Residue-level substitutions in an antibody Fv modelled against a UTRA domain-containing protein from Streptomyces

The only tryptophan in the target chain lies on a strand inside the chosen binding site, a broad aromatic surface beside a helix that alternates between greasy and acidic side chains. The target is a UTRA domain-containing protein from Streptomyces, and the binder is an antibody Fv made of a VH and a VL domain. All structures here, and every gain, loss or absence of change, were computed and not measured. Whether any of these designs binds in reality is unknown. Residues are numbered sequentially along each chain as shown.

Target sequence: MRALTQDIAIEDNAPYYLLEVTRQPGQKDEITEDVMSGAAVREAIVLELAVGTGEIEQNDPSEVVVRWTHRGQTTRSCTYSKVC

Starting Fv, VH then VL: VH: EVQLVESGAEVKKPGASVKVSCKASGYTHFFKLMHWVRQAPGQRLEWMGWIYEGDGDTKYSQKFQDRVTITRDTSASTAYMELSSLRSEDTAIYYCARGPKPEPFDDDEELIILIVYWGQGTLVTVSS VL: QSALTQPASVSGSPGQSITISCTGTSSDIGRYGKVSWFQQHPGKAPKLMLYDVSGLFSGVSSRFSGSKSGNTASLTISGLQAEDEADYYCSSSASGGKAVFGGGTKLTVL

In silico complex, binder last:
Amino acid sequence: MRALTQDIAIEDNAPYYLLEVTRQPGQKDEITEDVMSGAAVREAIVLELAVGTGEIEQNDPSEVVVRWTHRGQTTRSCTYSKVC
Amino acid sequence: EVQLVESGAEVKKPGASVKVSCKASGYTHFFKLMHWVRQAPGQRLEWMGWIYEGDGDTKYSQKFQDRVTITRDTSASTAYMELSSLRSEDTAIYYCARGPKPEPFDDDEELIILIVYWGQGTLVTVSS
Amino acid sequence: QSALTQPASVSGSPGQSITISCTGTSSDIGRYGKVSWFQQHPGKAPKLMLYDVSGLFSGVSSRFSGSKSGNTASLTISGLQAEDEADYYCSSSASGGKAVFGGGTKLTVL
Repeated sequence: MRALTQDIAIEDNAPYYLLEVTRQPGQKDEITEDVMSGAAVREAIVLELAVGTGEIEQNDPSEVVVRWTHRGQTTRSCTYSKVC
Repeated sequence: EVQLVESGAEVKKPGASVKVSCKASGYTHFFKLMHWVRQAPGQRLEWMGWIYEGDGDTKYSQKFQDRVTITRDTSASTAYMELSSLRSEDTAIYYCARGPKPEPFDDDEELIILIVYWGQGTLVTVSS
Repeated sequence: QSALTQPASVSGSPGQSITISCTGTSSDIGRYGKVSWFQQHPGKAPKLMLYDVSGLFSGVSSRFSGSKSGNTASLTISGLQAEDEADYYCSSSASGGKAVFGGGTKLTVL
């Protein structure tokens, strides 16, 4: 609900740096990094929230943070930081 | 932008196999499922299966599980669908398509599947 | 897994509203609650229109809207236009991490 009706503060024409951390029981964290356009970031957030339990934890033009939880523990987080 | 480009049309005889490729460009890490969907002429879309880019795990439709194999080559950003023991009924357009990895991913009965971007389709014709 | 049930065809005149239904079961739409809709013009790949029952995909006109009640989802197109003439498919998750499509609906604009 929040992601579907809330303005995501991403600036579509700015580049963003992605840091994704995925945690799985019994395994090392998987870390993914990328540079994405703001438009791609907005689309990813909207669609990924539609397929899971993620929530926007921080929502401002310089940084958007999305966090997924399962059974009370964080399973994935994505930090999208505007590239200066 | 994510783009999916499939290999060219194929003509096969009954009993043969076909392997269709799907190369992703403009790929981003968050669309990590590659789906295969077919459509016979004038017929509905049929979901065949998906592969997870991360570890190569697959799920197949029960209809196709005995004849389909979905694989990927991570270094080439390419997924493949191979269908064996072809019959005339397998004449169809075969699409690759991408969607996000659902979270949580550890329980098959809780997965939410969303298909987003589609390739142009590959016509496979099976005739004697 | 059986296809989701859609009417084979619907028709409407320019400017009218039409609704396409998509009925599943307690093991797909009723269980997972999230439905997508795809538009397919002849000779083209499907295009995502709606996700999560009612969410508009990027670039899709607000003339398209969606709803769900029980095991039935609906796609409504208001202000019908000639370019809306196409086949429409719904989809849902199914048991075992799988997906299923509806049988498709041909929309004719008269």

The tryptophan is target Trp68. Near it on the strands lie target His70 and Thr75, with the basic residues Arg71 and Arg76 close by. The neighbouring helix contributes target Ala44, Leu47 and Val51, interspersed with the acids Glu43 and Glu48. In the starting model, VH Phe30 and Phe31 (CDR-H1) lay against target Glu48 and Leu47, and VH Lys32 formed salt bridges with target Glu20 and Glu30. From CDR-H3, VH Glu103 met Trp68, Pro104 met His70, Leu114 met Val51, and Tyr117 hydrogen-bonded to Glu43. VL Tyr51 covered target Leu4 and Ala50, while VL Phe57 covered Leu47. This design was the first reference; each variant below was compared with the reference of its moment.

The first variant carried the VH substitution D106E. Its predicted affinity was essentially unchanged, and the reference was kept. Residue 106 sits in CDR-H3, where Asp106 only grazed target His70 and Arg71; Glu106 grazed Arg71 alone. Both side chains are acidic, so the substitution probably altered little of consequence at the edge of the contact.

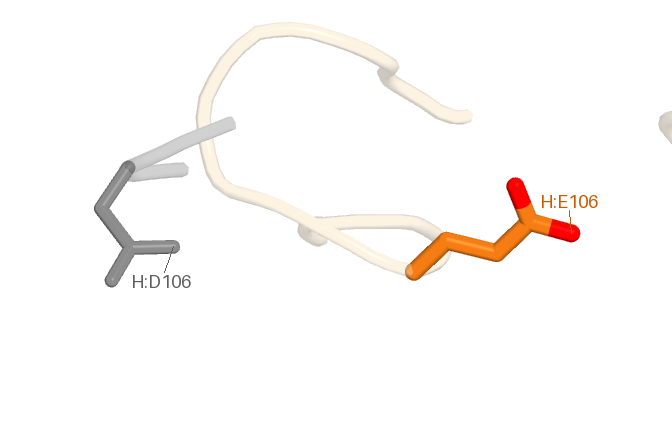
Close-up of VH D106E, with the old side chain in gray and the new one in orange; no target residue, which would be blue, is close enough to be drawn. Only one of the repeated predictions is pictured each time, with dashes for its possible hydrogen bonds; only those that persist from model to model count as bonds in the text.

The next variant combined VH H29R with VL Y51W, and was predicted to bind worse than the reference, which stayed in place. In CDR-H1, His29 had packed against target Leu18; Arg29 instead formed a salt bridge with target Asp34. In the VL framework, Trp51 kept Ala50 and added Arg2, Val51 and Gly52, but VL Phe57 lost Leu47. That loss may have outweighed the new contacts, though the pair does not show which substitution was responsible.

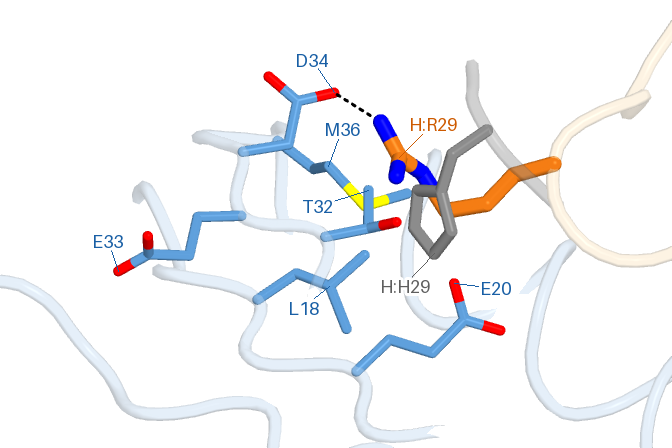
Close-up of VH H29R with target Leu18, Glu20, Thr32, Glu33, Asp34 and Met36.

VH P102E and D106N were then introduced together. Predicted affinity fell sharply, and neither substitution was retained. Both residues belong to CDR-H3; Pro102 had no lasting contact with the target, and Asp106 had only a marginal one. The model did not settle on a credible arrangement for this variant, so its contacts cannot be interpreted, nor can the harm be assigned to either residue.

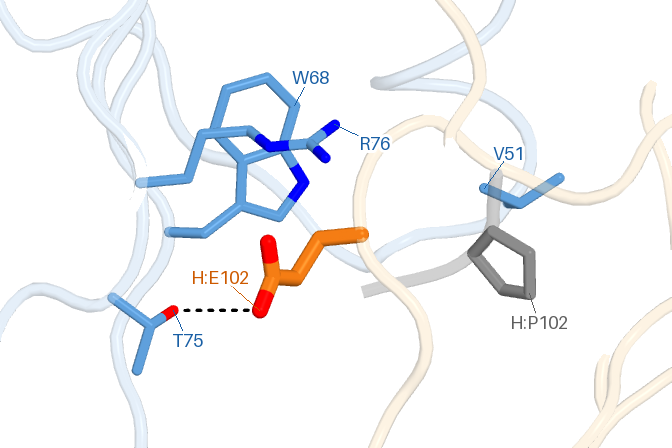
Close-up of VH P102E with target Val51, Trp68, Thr75 and Arg76.

With VH P104S, the variant was predicted to bind about as well as the reference, which was not replaced. Pro104, in CDR-H3, had packed against target His70, whereas Ser104 merely brushed it. The whole pose shifted: VH Tyr27 reached Ala40, His29 reached Asp34 and Phe30 reached Leu18, while the like-charge approach of VH Glu1 to target Glu43 disappeared. These changes plausibly offset the weaker contact of the small serine.

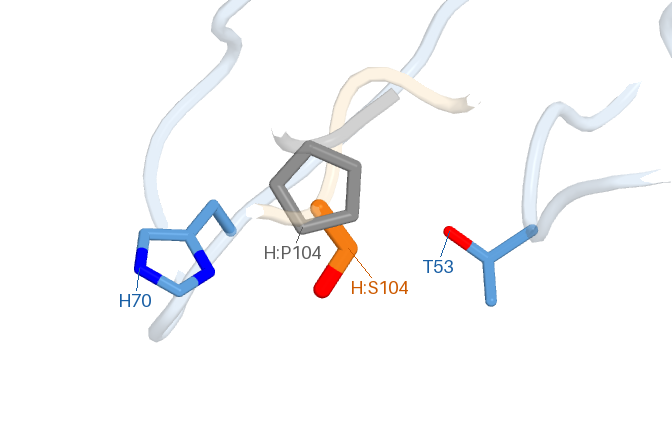
Close-up of VH P104S with target Thr53 and His70.

Another variant carried VH P102L, and no meaningful change in affinity was predicted, so the reference stood. Neither Pro102 nor Leu102 held a steady contact with the target, although VH Asp106 came to rest on target Pro25. A larger greasy side chain probably brought little because it found no surface to cover.

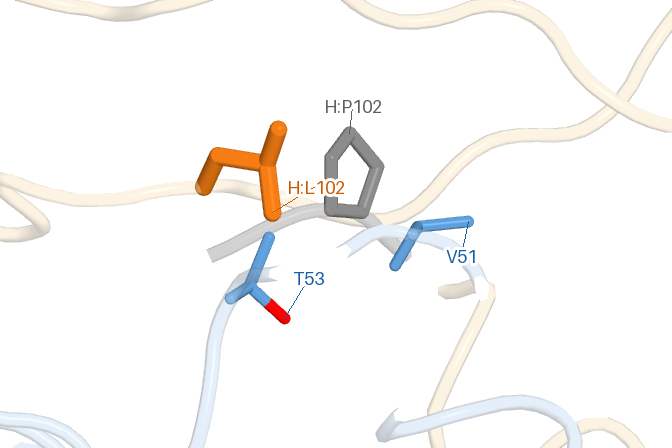
Close-up of VH P102L with target Val51 and Thr53.

VH D106S was tested next. It was predicted to bind better and became the new reference. Ser106 lost even the marginal contact with target His70 and Arg71, so the benefit did not come from a direct contact of its own. Elsewhere, VH Lys101 gained a salt bridge with target Glu20, but lay near the like-charged Arg76, and VH Lys32 gave up its own bridge to Glu20. VH Glu103 also packed on Gly52, and the Glu1–Glu43 repulsion vanished. The small, uncharged serine may have let the loop resettle, but these contacts explain the gain only in part.

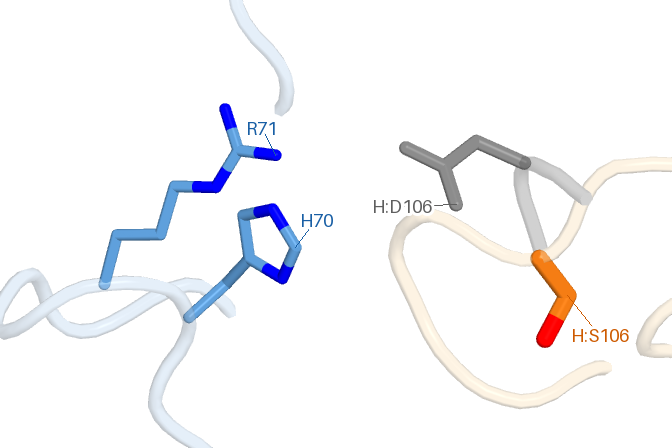
Close-up of VH D106S with target His70 and Arg71.

VH Y27H gave a variant whose predicted affinity matched that of the reference, and it was not carried forward. Tyr27, in CDR-H1, had packed on target Met36 and Ala40. His27 kept Met36, gave up Ala40 and hydrogen-bonded to Asp34, while VH Pro104 gained Thr75. A polar contact gained for a greasy one lost may account for the balance.

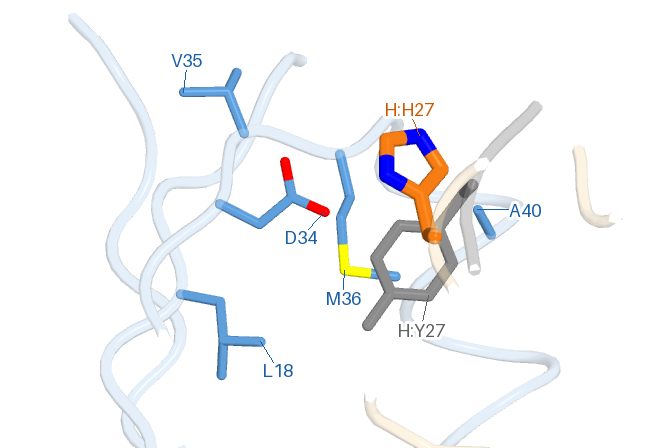
Close-up of VH Y27H with target Leu18, Asp34, Val35, Met36 and Ala40.

In the variant with VH F30M, predicted affinity rose, and Met30 entered the reference. Residue 30 in CDR-H1 faces the target helix, and both side chains packed on Ala44, Leu47 and Glu48. The slimmer, more flexible methionine may have fitted this surface with less strain than the phenylalanine ring. VH Glu103 also regained its packing on Trp68, although the direct contacts at residue 30 were unchanged in kind.

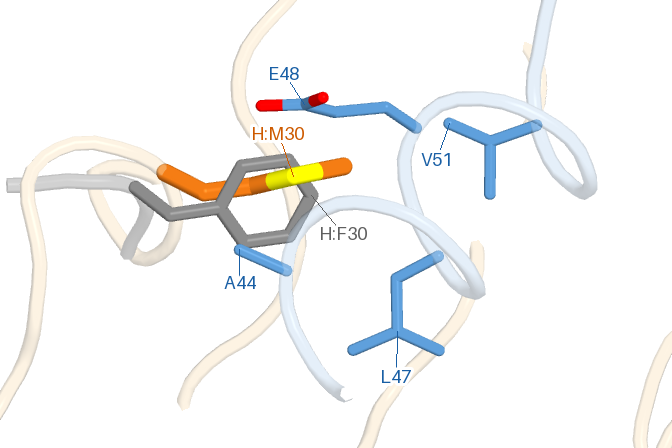
Close-up of VH F30M with target Ala44, Leu47, Glu48 and Val51.

VH M30I and F31M were combined in a further variant, which was predicted to bind worse; the reference kept Met30 and Phe31. Ile30 retained only Glu48, losing Ala44 and Leu47, whereas Met31 still packed on Leu47 as Phe31 had. The stiffer, branched isoleucine may have followed the helix less well, but the loss of the aromatic ring at residue 31 could also have contributed.

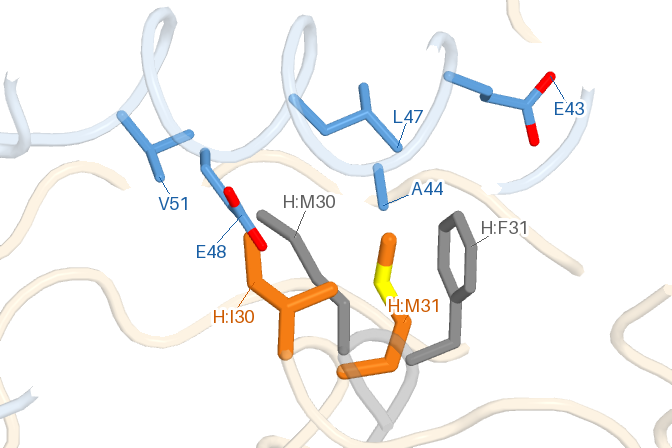
Close-up of VH M30I and F31M with target Glu43, Ala44, Leu47, Glu48 and Val51.

On the other chain, VL K34N was predicted to bind worse than the reference and was dropped. The side chain of Lys34, in CDR-L1, had hydrogen-bonded to the backbone of target Ala50. Asn34 made no steady contact with the target, probably because its side chain is too short to replace that reach.

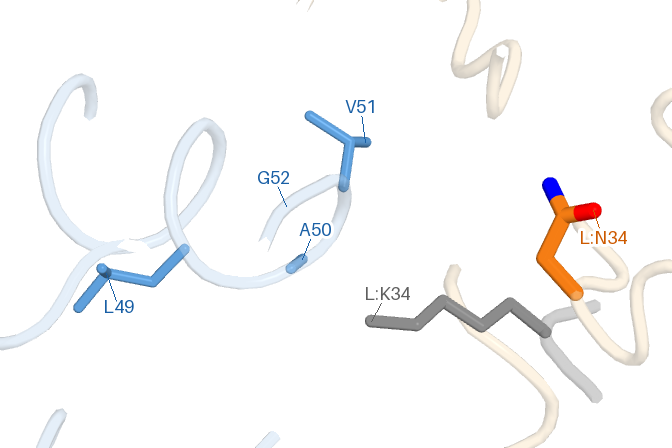
Close-up of VL K34N with target Leu49, Ala50, Val51 and Gly52.

VL Y51V left predicted affinity about where it was, and Tyr51 remained in the reference. This framework residue had packed on target Val46 and Ala50; Val51 kept only Ala50, while VL Asp52 moved onto Ala50 as well. A small greasy side chain apparently still suits this apolar patch, with the neighbouring contact perhaps making up for the lost area.

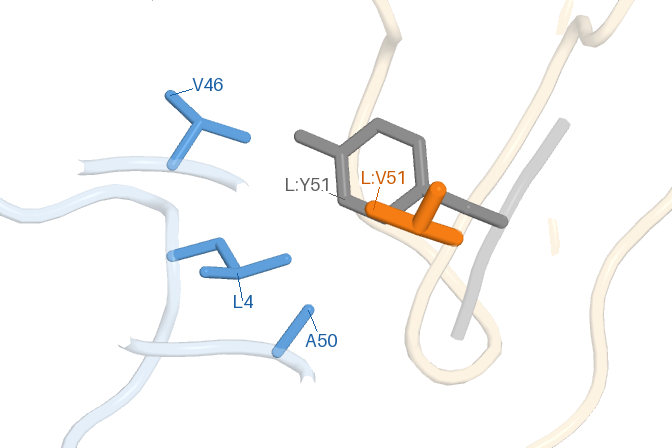
Close-up of VL Y51V with target Leu4, Val46 and Ala50.

VH P100F and P104R were made together in CDR-H3, and the variant was predicted to bind far worse. Both prolines were kept. Phe100 broadened the contact from Val51 to Leu47, Glu48 and Val51, but Arg104 lost the packing of Pro104 on Thr22, Thr75 and Arg76 and only skimmed Gln24. VH Lys32 gained a salt bridge with Glu30, and His29 lost Met36. A positive charge beside basic Arg76 is a plausible liability, although Phe100 cannot be cleared of blame.

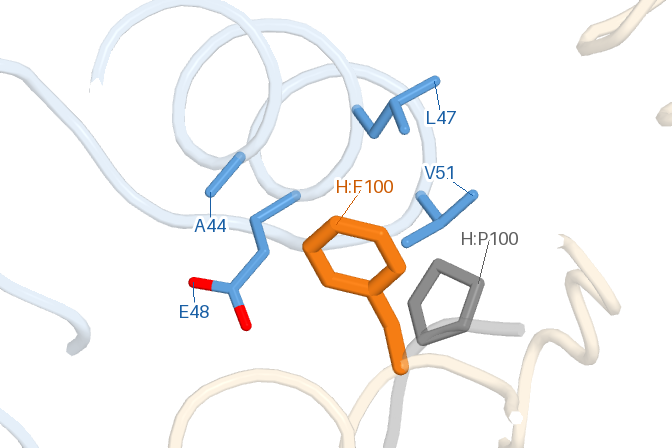
Close-up of VH P100F with target Ala44, Leu47, Glu48 and Val51.

When VH P104Y was made alone, predicted affinity fell, and Pro104 again stayed. The proline's contacts with target Thr22, Thr75 and Arg76 were lost, and Tyr104 established no steady ones in their place. The bulky ring was probably too large for the space the compact proline had occupied.

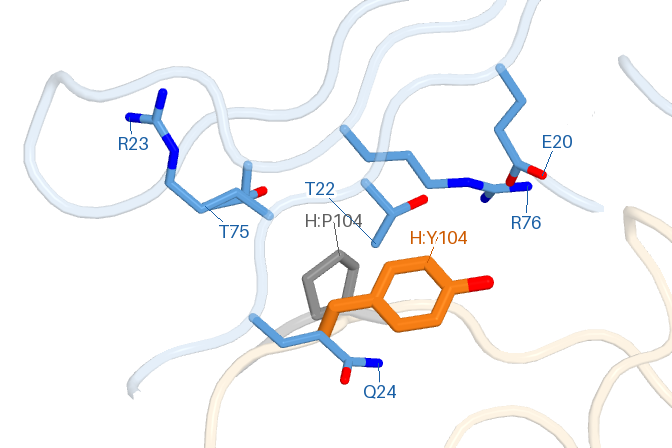
Close-up of VH P104Y with target Glu20, Thr22, Arg23, Gln24, Thr75 and Arg76.

VL D52L also gave a variant predicted to bind worse, leaving the reference as it was. Asp52, in CDR-L2, had only touched target Met1 and Ala50 lightly; Leu52 packed on Ala50 more firmly. The contacts therefore do not explain the fall. Losing a negative charge near target Arg2 is one possible cause.

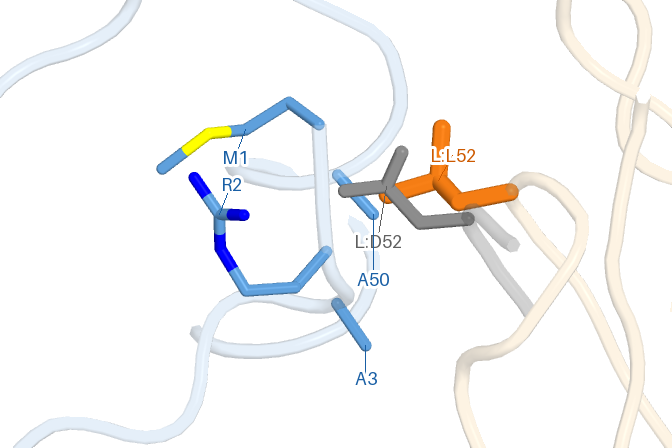
Close-up of VL D52L with target Met1, Arg2, Ala3 and Ala50.

For VH K101W, the prediction was weaker binding, and Lys101 was retained. This CDR-H3 lysine had bridged to target Glu20 while packing on Arg76 despite their like charges. Trp101 only skimmed Arg76, and a new salt bridge between VL Asp52 and target Arg2 did not rescue the design. Losing the charge that paired with Glu20 is the likeliest reason.

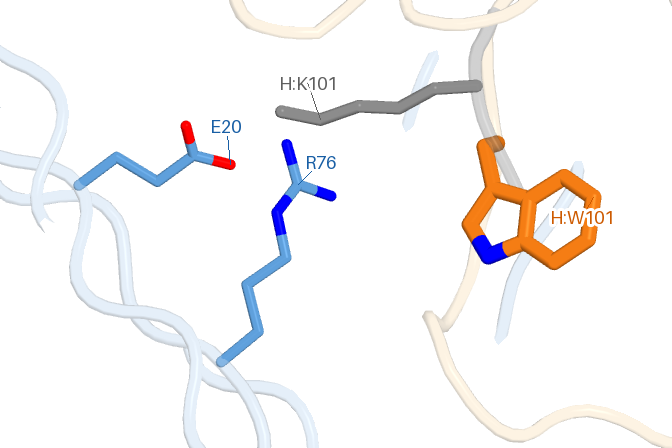
Close-up of VH K101W with target Glu20 and Arg76.

A paired variant, VH V116I with VL Y51H, was predicted to bind far worse, so neither substitution was adopted. Ile116, in CDR-H3, packed on Leu47 where Val116 had barely reached it. His51 left Val46 and Ala50 for Leu47, and VH Lys32 gained a salt bridge with Glu30. The more polar histidine may suit the apolar patch poorly, but the pair leaves the cause unresolved.

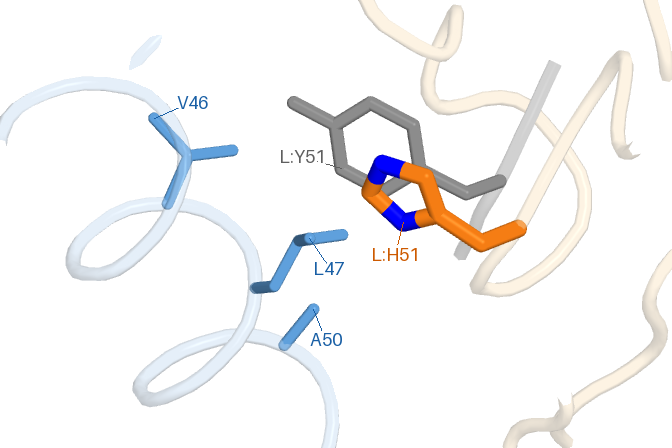
Close-up of VL Y51H with target Val46, Leu47 and Ala50.

VH Y27H, now joined by M30N, was predicted to bind better, and both substitutions passed into the reference. Tyr27 had no steady contact in this background; His27 hydrogen-bonded to target Asp34 and packed on Met36. Asn30 kept Ala44 and Glu48, giving up Leu47 but adding a hydrogen bond to Glu48. VH Pro102 also gained Glu48 and Trp68, and Glu103 gained His70. Polar side chains probably suit these acidic neighbours, but since Y27H had been neutral alone in an earlier background, the shares of the two remain uncertain.

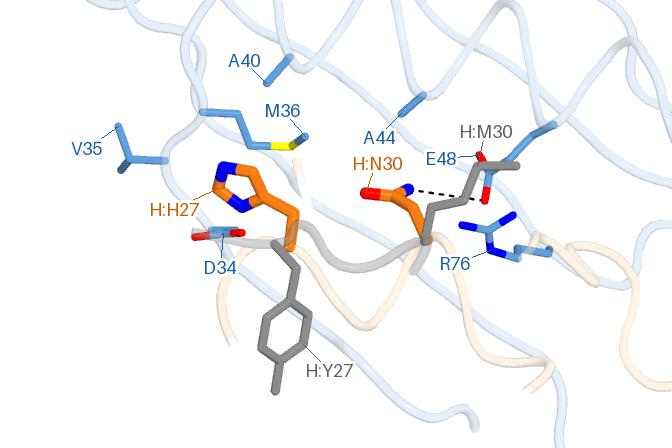
Close-up of VH M30N and Y27H with target Asp34, Val35, Met36, Ala40, Ala44, Glu48 and Arg76.

VH G54Y was predicted to bind far worse, and Gly54 was kept. This CDR-H2 glycine had no steady contact with the target. Tyr54 packed on Glu30, but VH Pro102 lost both Glu48 and Trp68. The added bulk may have pushed the binder away from its better-packed arrangement.

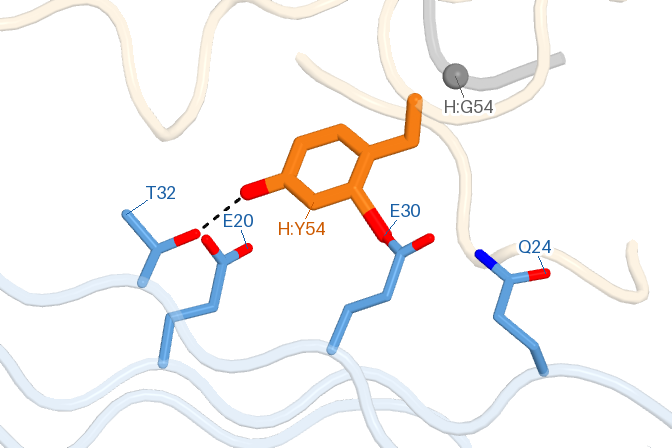
Close-up of VH G54Y with target Glu20, Gln24, Glu30 and Thr32.

The best design overall therefore carried VH Y27H, F30N and D106S, with VL unchanged, and was predicted to bind far better than the starting Fv.

Final Fv, VH then VL: VH: EVQLVESGAEVKKPGASVKVSCKASGHTHNFKLMHWVRQAPGQRLEWMGWIYEGDGDTKYSQKFQDRVTITRDTSASTAYMELSSLRSEDTAIYYCARGPKPEPFSDDEELIILIVYWGQGTLVTVSS VL: QSALTQPASVSGSPGQSITISCTGTSSDIGRYGKVSWFQQHPGKAPKLMLYDVSGLFSGVSSRFSGSKSGNTASLTISGLQAEDEADYYCSSSASGGKAVFGGGTKLTVL

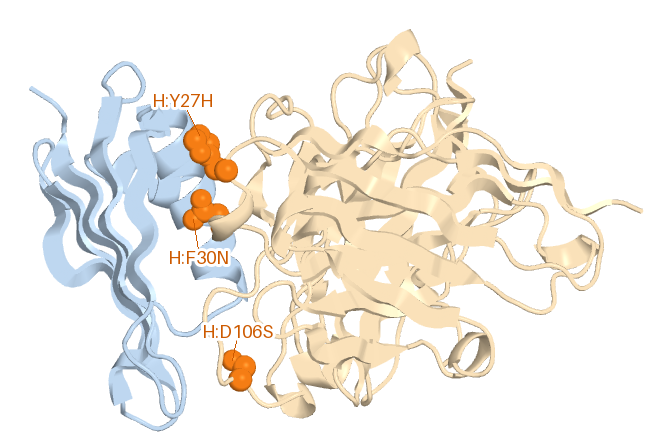
The whole final complex, with the target in pale blue, the binder in pale orange and the side chains that differ from the start as orange spheres.

In the final model, CDR-H1 and CDR-H3 carried most of the interface. The predictions favor polar side chains in CDR-H1 where the target is acidic: VH His27 beside Asp34, and Asn30 beside Glu48. Residue 30 must also lie against Ala44; methionine was preferred to phenylalanine there, while isoleucine was tested only alongside F31M. An aromatic Phe31 on Leu47 remains a sound choice, though its replacement was never isolated. His29 packed on Leu18, Thr32 and Asp34, and the evidence against arginine there is equally confounded.

In CDR-H3, Pro102 covered Glu48, Val51 and Trp68, while Glu103 packed on Trp68, His70 and Thr75. Compact Pro104 suited Thr22 and Thr75; serine was tolerated early, tyrosine was unfavorable, and arginine failed only in combination. Small, uncharged Ser106 was favored over either acid, while Asp107 supplied a salt bridge to Arg71. A positive charge at residue 101 was preferred to tryptophan, and Leu114 and Val116 gave greasy cover to Leu47.

From VL, the predictions favor a long Lys34 that reaches the backbone of Ala50, an apolar contact from Tyr51 or valine near Ala50, and Asp52 rather than leucine. The main things to avoid are bulk at VH Gly54, bulk at VH Pro104, and any substitution that gains a contact of its own while pulling the CDR-H3 loop away from Trp68.